A methionine on a helix of the DUF3006 domain-containing protein offers a flexible, oily side chain to a binder, amid strands that mix hydrophobic and charged residues. The binder here is a nanobody (VHH). All structures and binding outcomes below are computational estimates, and none has been measured.

Target sequence: MKSYMTIDRIEGKFAICELEFISTEQSAEVDYWERDTEMIDVPTAMLKDPEQGDVFMVEHEKETLYRIYGKDNEEKRRRIEALKAIMG

Starting nanobody: EVQLVESGGGLVQAGGSLRLSCAASGFTLSDYWTTWYRQAPGKEREWVAAISRNGRLVYADSVKGRFTISRDNSKNTVYLQMNSLKPEDTAVYYCNVLAGPDAETDDEYWGQGTQVTVSS

In silico complex, binder last:
Amino acid sequence: MKSYMTIDRIEGKFAICELEFISTEQSAEVDYWERDTEMIDVPTAMLKDPEQGDVFMVEHEKETLYRIYGKDNEEKRRRIEALKAIMG
Amino acid sequence: EVQLVESGGGLVQAGGSLRLSCAASGFTLSDYWTTWYRQAPGKEREWVAAISRNGRLVYADSVKGRFTISRDNSKNTVYLQMNSLKPEDTAVYYCNVLAGPDAETDDEYWGQGTQVTVSS
Repeated sequence: MKSYMTIDRIEGKFAICELEFISTEQSAEVDYWERDTEMIDVPTAMLKDPEQGDVFMVEHEKETLYRIYGKDNEEKRRRIEALKAIMG
Repeated sequence: EVQLVESGGGLVQAGGSLRLSCAASGFTLSDYWTTWYRQAPGKEREWVAAISRNGRLVYADSVKGRFTISRDNSKNTVYLQMNSLKPEDTAVYYCNVLAGPDAETDDEYWGQGTQVTVSS
């Protein structure tokens, strides 16, 4: 399934990421703070210029990553705007 | 003494298969992320497939469905099964190990590489 993976923080040579268990196509129907996630560590060398808060698109089944796509900056912007709308 | 030794490279026809091995000594592979990288002449080194400490698998888009990474803890060895090989897969393949973020050290080890050449 294609899902979003968000970088929580960088620790040394690893990105500590939240892997989402709903598809990117279904993500607009569920608030991202309500989604099931798993924290996984991913070497930063597998990610293009990873920074805290970045959103990546990945393909996975359960906790196994089959593919890491590039950053999804539009989804990142959408999430930032959604948080601003909630927090005022 | 810490060593990573890649083997299994060679010359193969397009559509063929090879199995690469990365044998480790001096440390336990299952405590590390193991990643296969490759580097073609004139190109930057790129990751291809990885297996995490707890067995999570990761593949680059260009090899999904053709390559399979696995680990045999009893032999302290990681494998890369490469099927349906294409001339574009021609490169030196390197094994890399990286200690997890919670390790006391930033240990990273590289093998010397094994050449894979795919002829058309």

Numbering runs sequentially along each chain, not by an antibody scheme. The methionine, target Met46, initially touches binder Trp33, Thr35, Trp47 and Ala50. The binder's CDR2 loop pairs backbone to backbone with target Leu65, while CDR3 covers target Lys13 and Phe14. Each variant mutates the parent sequence, meaning the best nanobody so far. Residues belong to the binder unless marked as the target's.

## Variant 1: positions 35 and 100

Phenylalanine goes in place of Thr35, which rests against target Met46, and histidine in place of Gly100, which grazes target Phe14. Predicted affinity falls. The model cannot place this variant reliably, so crowding by either larger side chain is only a guess.

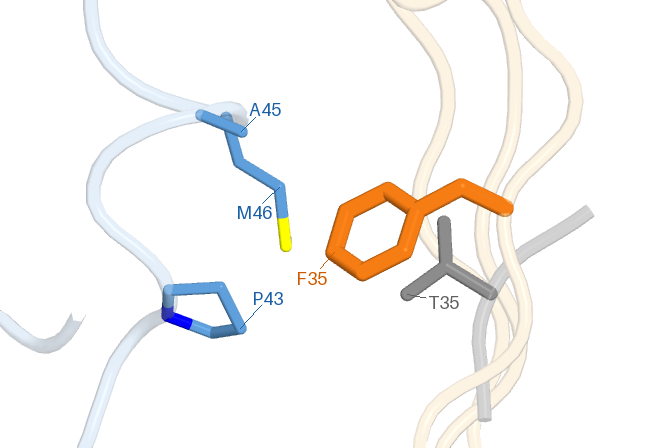
Phenylalanine in place of Thr35 near target Pro43, Ala45 and Met46, with the old side chain gray, the new one orange and target residues blue. Throughout, dashed lines are the polar contacts of just the one model drawn; the text goes by what most predictions agree on, which may be fewer bonds.

## Variant 2: positions 98 and 99

This variant has glutamate in place of Leu98, which contacts target Lys13, Phe14 and Pro43, and proline in place of Ala99, which brushes target Phe14. It is a poorer predicted binder, with no dependable pose. A charge may be costly on this largely nonpolar patch, or proline may distort the loop.

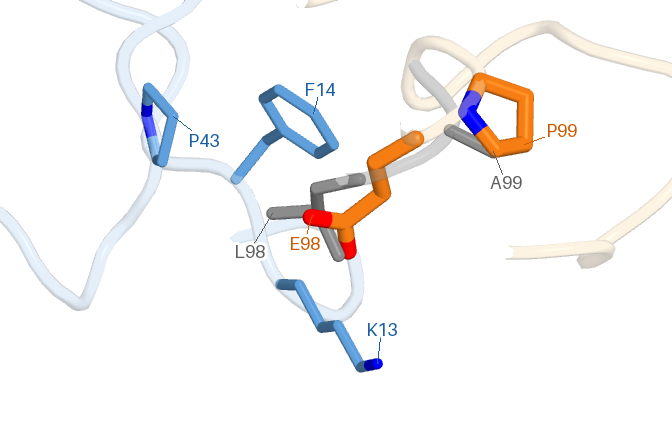
Glutamate and proline in place of Leu98 and Ala99, with target Lys13, Phe14 and Pro43.

## Variant 3: positions 57 and 58

Isoleucine goes in place of Leu57 and serine in place of Val58. Both originals hydrogen-bond to the backbone of target Leu65; the leucine touches target Thr64, and the valine target Leu65 and Ile68. By the model, the variant is less likely to bind. Its placement is uncertain, but small, polar serine plausibly gives up hydrophobic contact.

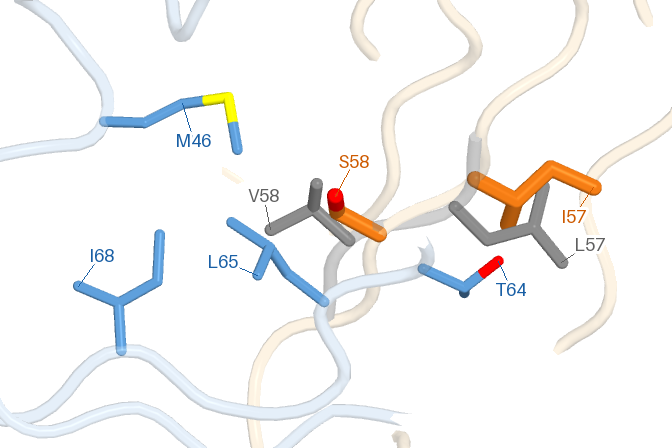
Isoleucine and serine in place of Leu57 and Val58, with target Met46, Thr64, Leu65 and Ile68.

## Variant 4: positions 50 and 57

The mutations are tyrosine in place of Ala50, against target Met46, and arginine in place of Leu57, along target Thr64 and Leu65. Together they are predicted to destabilize the complex. No trustworthy pose emerges, and either mutation could be responsible.

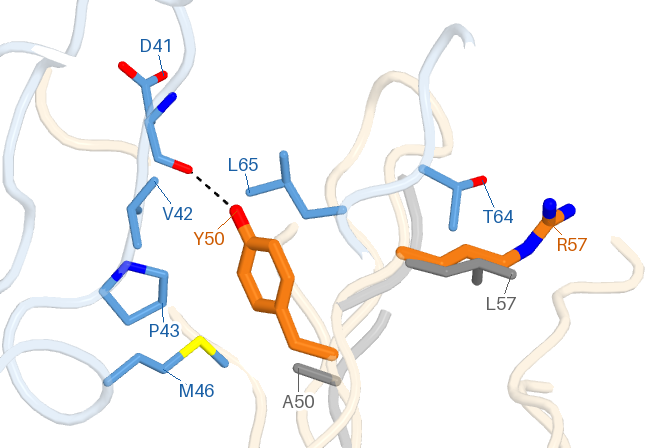
Tyrosine and arginine in place of Ala50 and Leu57, with target Pro43, Met46, Thr64 and Leu65.

## Variant 5: positions 35 and 59

Histidine in place of Thr35 alters a contact with target Met46, and alanine in place of Tyr59 alters one with target Tyr66. Predicted affinity falls sharply. The geometry is unresolved, though a polar ring beside the methionine and the loss of aromatic packing could each contribute.

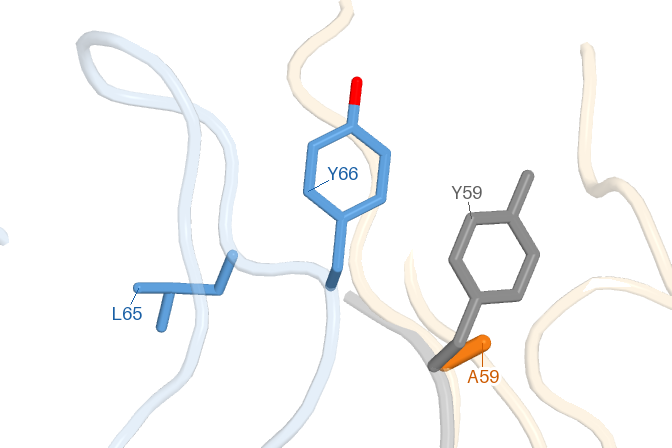
Alanine in place of Tyr59, overlaid on the parent's pose near target Leu65 and Tyr66.

## Variant 6: positions 33 and 58

Phenylalanine goes in place of Trp33, which spans target Phe14, Asp41, Val42, Pro43 and Met46 and hydrogen-bonds to the aspartate. Isoleucine goes in place of Val58, beside target Leu65 and Ile68. The variant is a better predicted binder and becomes the parent sequence.

Phe33 keeps only target Phe14 and Pro43. Ile58 touches target Leu65 and reaches target Met46, which Thr35 releases. The extra carbon at 58 may fill hydrophobic space, although neither mutation is tested alone.

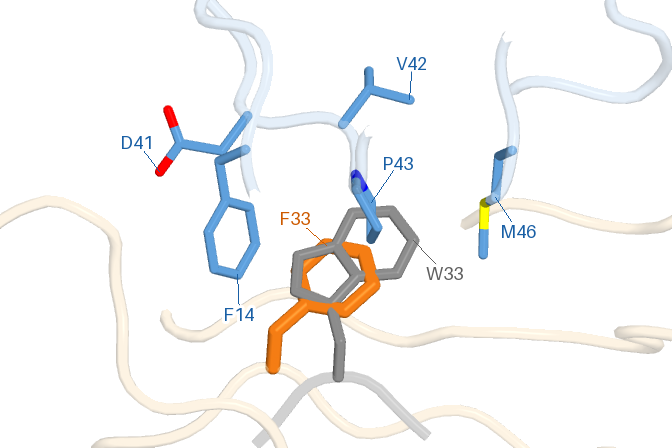
Phenylalanine in place of Trp33, with target Phe14, Asp41, Val42, Pro43 and Met46.

## Variant 7: positions 98 and 108

Here glutamine stands in place of Leu98, now against target Phe14 and Pro43, and aspartate in place of Glu108, which forms a salt bridge with target Lys13. Predicted affinity falls. The bridge survives, but Gln98 retains only target Phe14, so reduced nonpolar contact with the proline may be the cost.

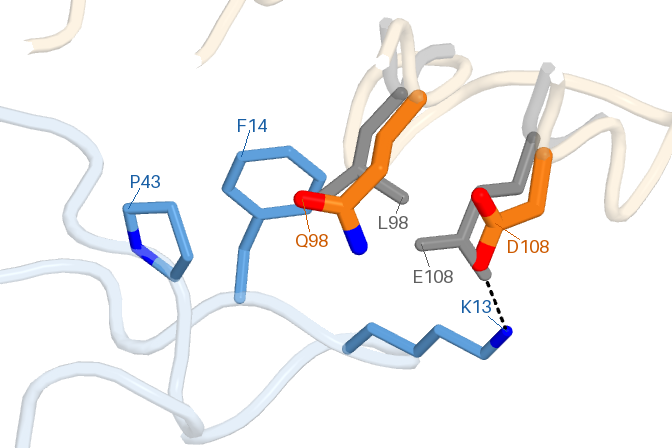
Glutamine and aspartate in place of Leu98 and Glu108, with target Lys13, Phe14 and Pro43.

## Variant 8: positions 33 and 50

Threonine goes in place of Phe33, which covers target Phe14 and Pro43, and tyrosine in place of Ala50, now scarcely reaching target Met46. The pair is predicted to stabilize the complex and is carried forward.

Thr33 holds target Phe14, while Tyr50 lies across target Pro43 and Met46. In effect, a ring at 50 takes over the proline from a ring at 33. Shrinking one residue may make room for the other, which could explain why tyrosine fares differently in variant 4, where it accompanies Trp33 and Arg57.

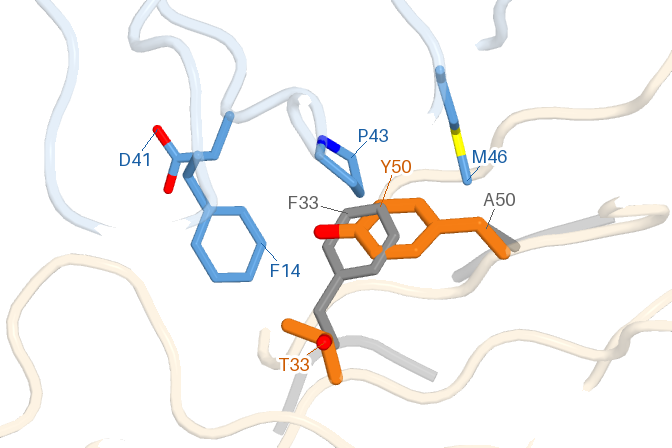
Threonine and tyrosine in place of Phe33 and Ala50, with target Phe14, Asp41, Pro43 and Met46.

## Variant 9: positions 57 and 58

This variant puts arginine in place of Leu57, a backbone partner of target Leu65, and valine in place of Ile58, which contacts target Val42, Met46 and Leu65. It is a much poorer predicted binder. Arg57 keeps the backbone bond, but Val58 trades target Val42 for target Ile68, and Tyr59 loses target Tyr66. Packing along the strand seems to shift; arginine, shared with variant 4, is also suspect.

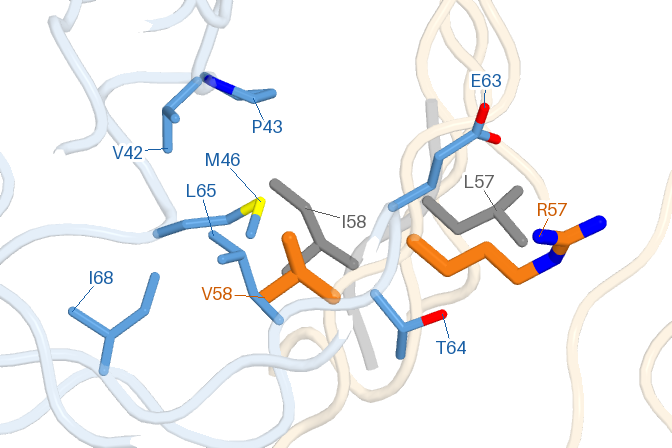
Arginine and valine in place of Leu57 and Ile58, with target Val42, Met46, Leu65 and Ile68.

## Variant 10: positions 57 and 101

Phenylalanine goes in place of Leu57, paired with target Leu65, and lysine in place of Pro101, which sits on target Phe14, Ile16 and Asp41. The model finds this variant far less likely to bind. The backbone bond persists, while Lys101 leaves target Phe14 and approaches target Arg9. Repulsion between the positive charges is a plausible contributor.

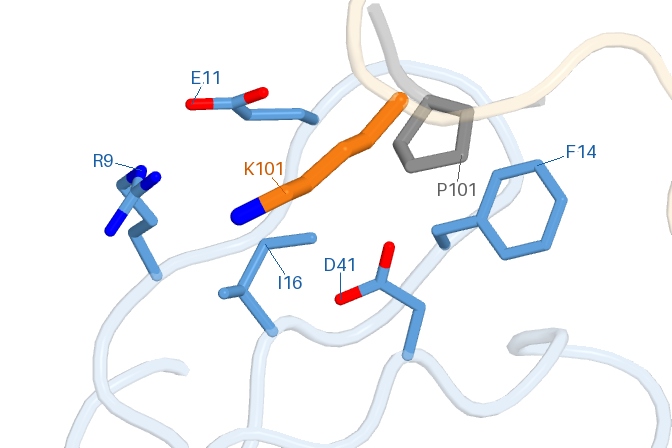
Lysine in place of Pro101, with target Arg9, Phe14, Ile16 and Asp41.

## Variant 11: positions 50 and 100

The mutations are tryptophan in place of Tyr50, over target Pro43 and Met46, and leucine in place of Gly100, at the edge of target Phe14. Predicted affinity falls. Trp50 adds target Ile40 and Leu100 gains nothing, while Tyr59 loses its backbone bond to target Leu65 and its contact with target Tyr66. The larger ring may push CDR2 out of position.

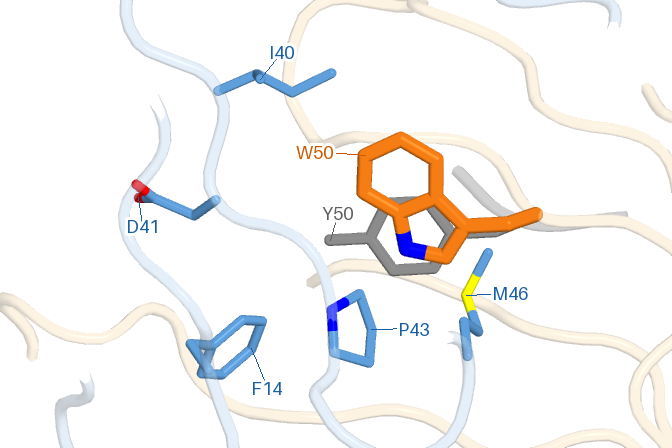
Tryptophan in place of Tyr50, with target Ile40, Pro43 and Met46.

## Variant 12: positions 56 and 59

Lysine goes in place of Arg56, which forms salt bridges with target Glu38 and Glu63, bonds to the backbone of target Met39 and touches target Ile40. Phenylalanine goes in place of Tyr59, which lies along target Thr64, Leu65 and Tyr66. Predicted affinity rises, and both mutations join the parent sequence.

Phe59 preserves the tyrosine's contacts, suggesting that the hydroxyl is dispensable. Lys56 still bridges to target Glu38 and touches target Ile40 and Glu63, but loses the other polar bonds. The contacts do not explain the gain.

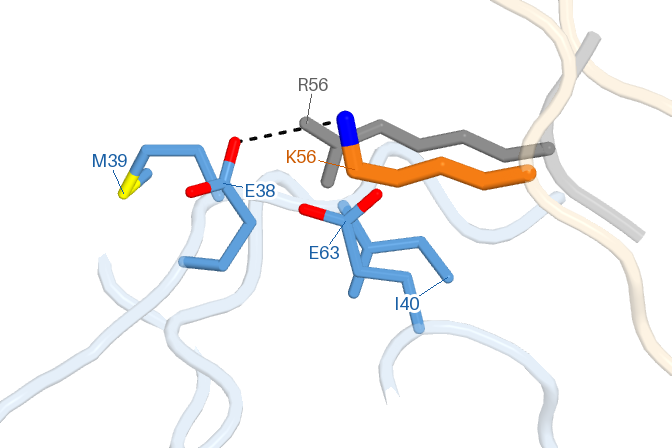
Lysine in place of Arg56, with target Glu38, Met39, Ile40 and Glu63.

## Variant 13: positions 98 and 108

Glutamine in place of Leu98 and aspartate in place of Glu108 return on the current parent sequence. The leucine now touches target Lys13 and Phe14, and the glutamate pairs with that lysine. Predicted affinity is essentially unchanged, so the parent stays. Gln98 only skims its neighbors, while Asp108 keeps the salt bridge. Unlike in variant 7, Leu98 has no contact with target Pro43 to lose, which may soften the effect.

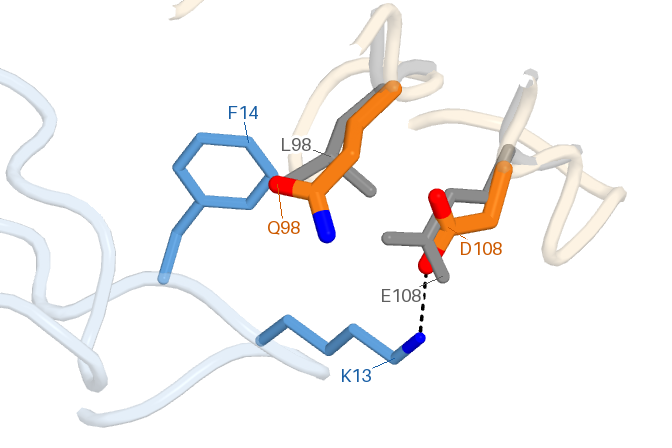
Glutamine and aspartate in place of Leu98 and Glu108, with target Lys13 and Phe14.

## Variant 14: positions 59 and 98

Methionine goes in place of Phe59, along target Thr64, Leu65 and Tyr66, and proline in place of Leu98, against target Lys13 and Phe14. The result is a poorer predicted binder. Met59 makes only a backbone bond, now to target Tyr66, and Pro98 touches target Phe14 and Pro43. Lost ring packing or a constrained CDR3 may outweigh new contacts elsewhere.

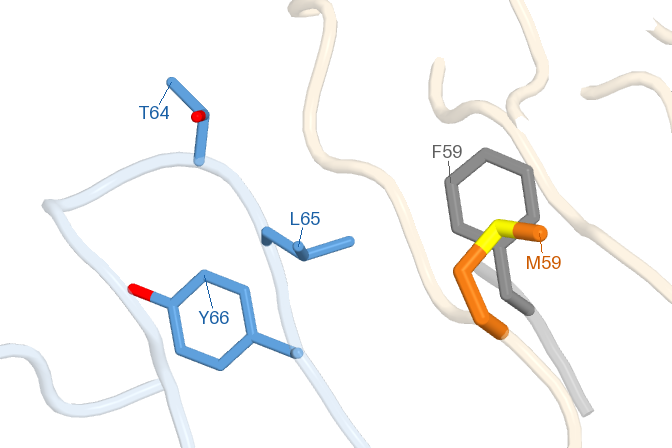
Methionine in place of Phe59, with target Thr64, Leu65 and Tyr66.

## Variant 15: positions 50 and 108

Arginine stands in place of Tyr50, which covers target Pro43 and Met46 and hydrogen-bonds to the backbone of target Asp41. Isoleucine stands in place of Glu108, the partner of target Lys13. These mutations are predicted to destabilize the complex severely. No convincing pose is found, but isoleucine cannot form a salt bridge, and arginine would bring charge to a nonpolar patch.

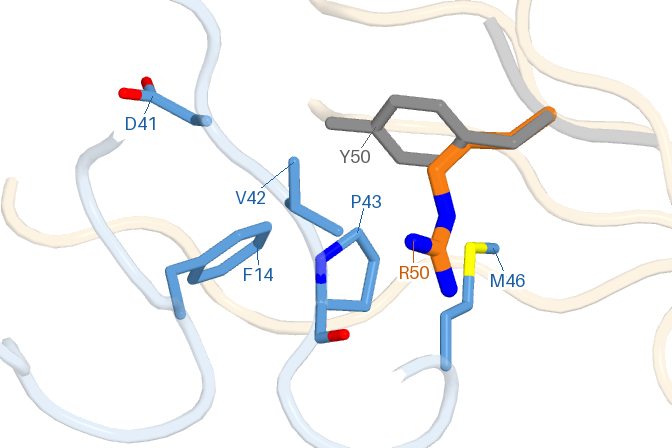
Arginine in place of Tyr50, overlaid on the parent's pose near target Asp41, Pro43 and Met46.

## Variant 16: positions 35 and 59

This variant has histidine in place of Thr35, again touching target Met46, and asparagine in place of Phe59, which contacts target Thr64, Leu65 and Tyr66. It is far less likely to bind, by the model, and has no reliable placement. As in variant 5, histidine at 35 coincides with losing the ring at 59, so their effects cannot be separated.

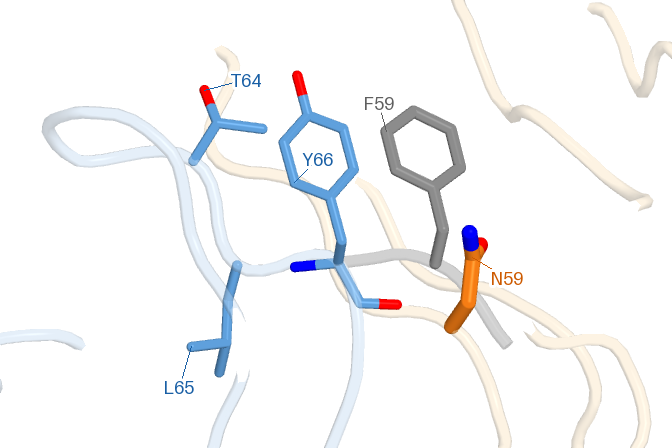
Asparagine in place of Phe59, with target Thr64, Leu65 and Tyr66.

## Variant 17: positions 98 and 106

Phenylalanine goes in place of Leu98, on target Lys13 and Phe14, and glutamate in place of Asp106, which just reaches that lysine. Predicted affinity falls steeply. Phe98 keeps both neighbors, and Glu106 makes no lasting contact. Farther away, Phe59 loses target Thr64 and its backbone bond to target Leu65, suggesting that bulk in CDR3 may tilt the nanobody.

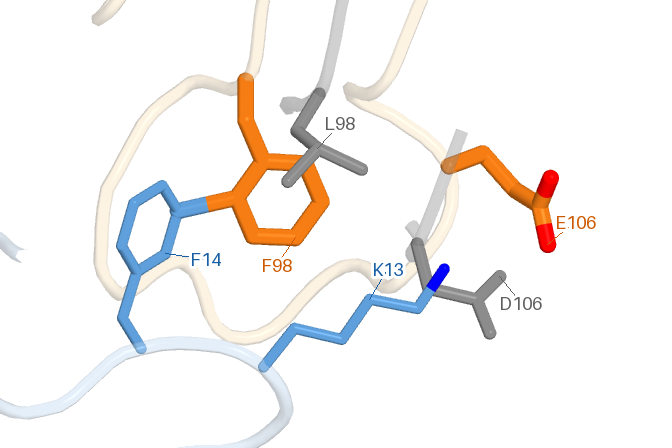
Phenylalanine and glutamate in place of Leu98 and Asp106, with target Lys13 and Phe14.

## Variant 18: positions 50 and 56

Phenylalanine goes in place of Tyr50, which engages target Asp41, Pro43 and Met46, and serine in place of Lys56, which meets target Glu38, Ile40 and Glu63. The variant is a poorer predicted binder. Phe50 keeps its packing but lacks the hydrogen bond to target Asp41, while short Ser56 loses the salt bridge and most other contact. Either loss could account for the decline.

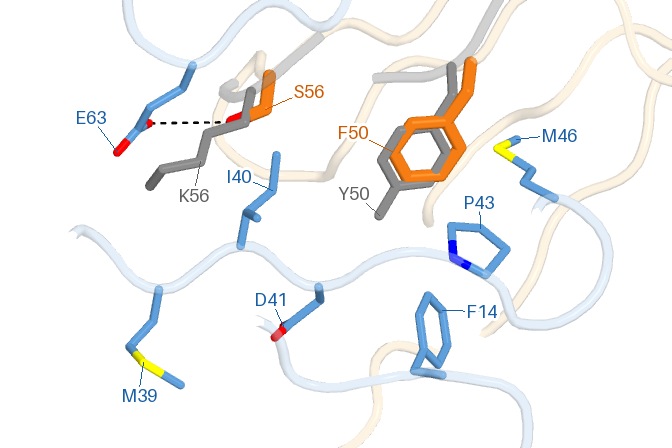
Phenylalanine and serine in place of Tyr50 and Lys56, with target Ile40, Asp41, Pro43, Met46 and Glu63.

## The resulting design

Variant 12 is the best overall, carrying Thr33, Tyr50, Lys56, Ile58 and Phe59. It is a far better predicted binder than the starting nanobody, although confidence in its modelled interface is only moderate.

Final sequence: EVQLVESGGGLVQAGGSLRLSCAASGFTLSDYTTTWYRQAPGKEREWVAYISRNGKLIFADSVKGRFTISRDNSKNTVYLQMNSLKPEDTAVYYCNVLAGPDAETDDEYWGQGTQVTVSS

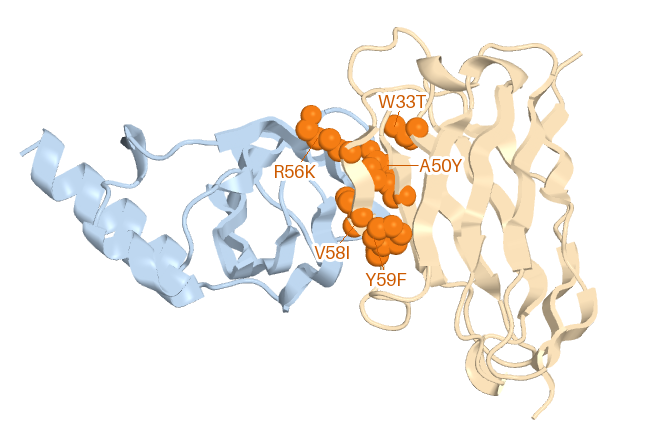
The whole final complex, with the target pale blue, the binder pale orange and side chains that differ from the start as orange spheres.

## What this target wants

Around target Pro43 and Met46, the predictions favor fitted hydrophobic packing: tyrosine at 50, which also bonds to the target backbone, small threonines at 33 and 35, Trp47, and isoleucine at 58. Along target Leu65, they favor backbone pairing from leucine at 57 and an aromatic residue at 59. Leu98 and Pro101 suit target Phe14.

Complementary charges complete the modelled interface: Lys56 with target Glu38, Asp61 with target Arg67, Lys64 with target Glu59, and an acidic residue at 108 with target Lys13.

The predictions disfavor variants with rings at 35, extra bulk at 98 or 100, tryptophan at 50, positive charge at 50, 57 or 101, serine at 56 or 58, or no ring at 59. Because the mutations come in pairs, each preference is an inference that may depend on the surrounding residues.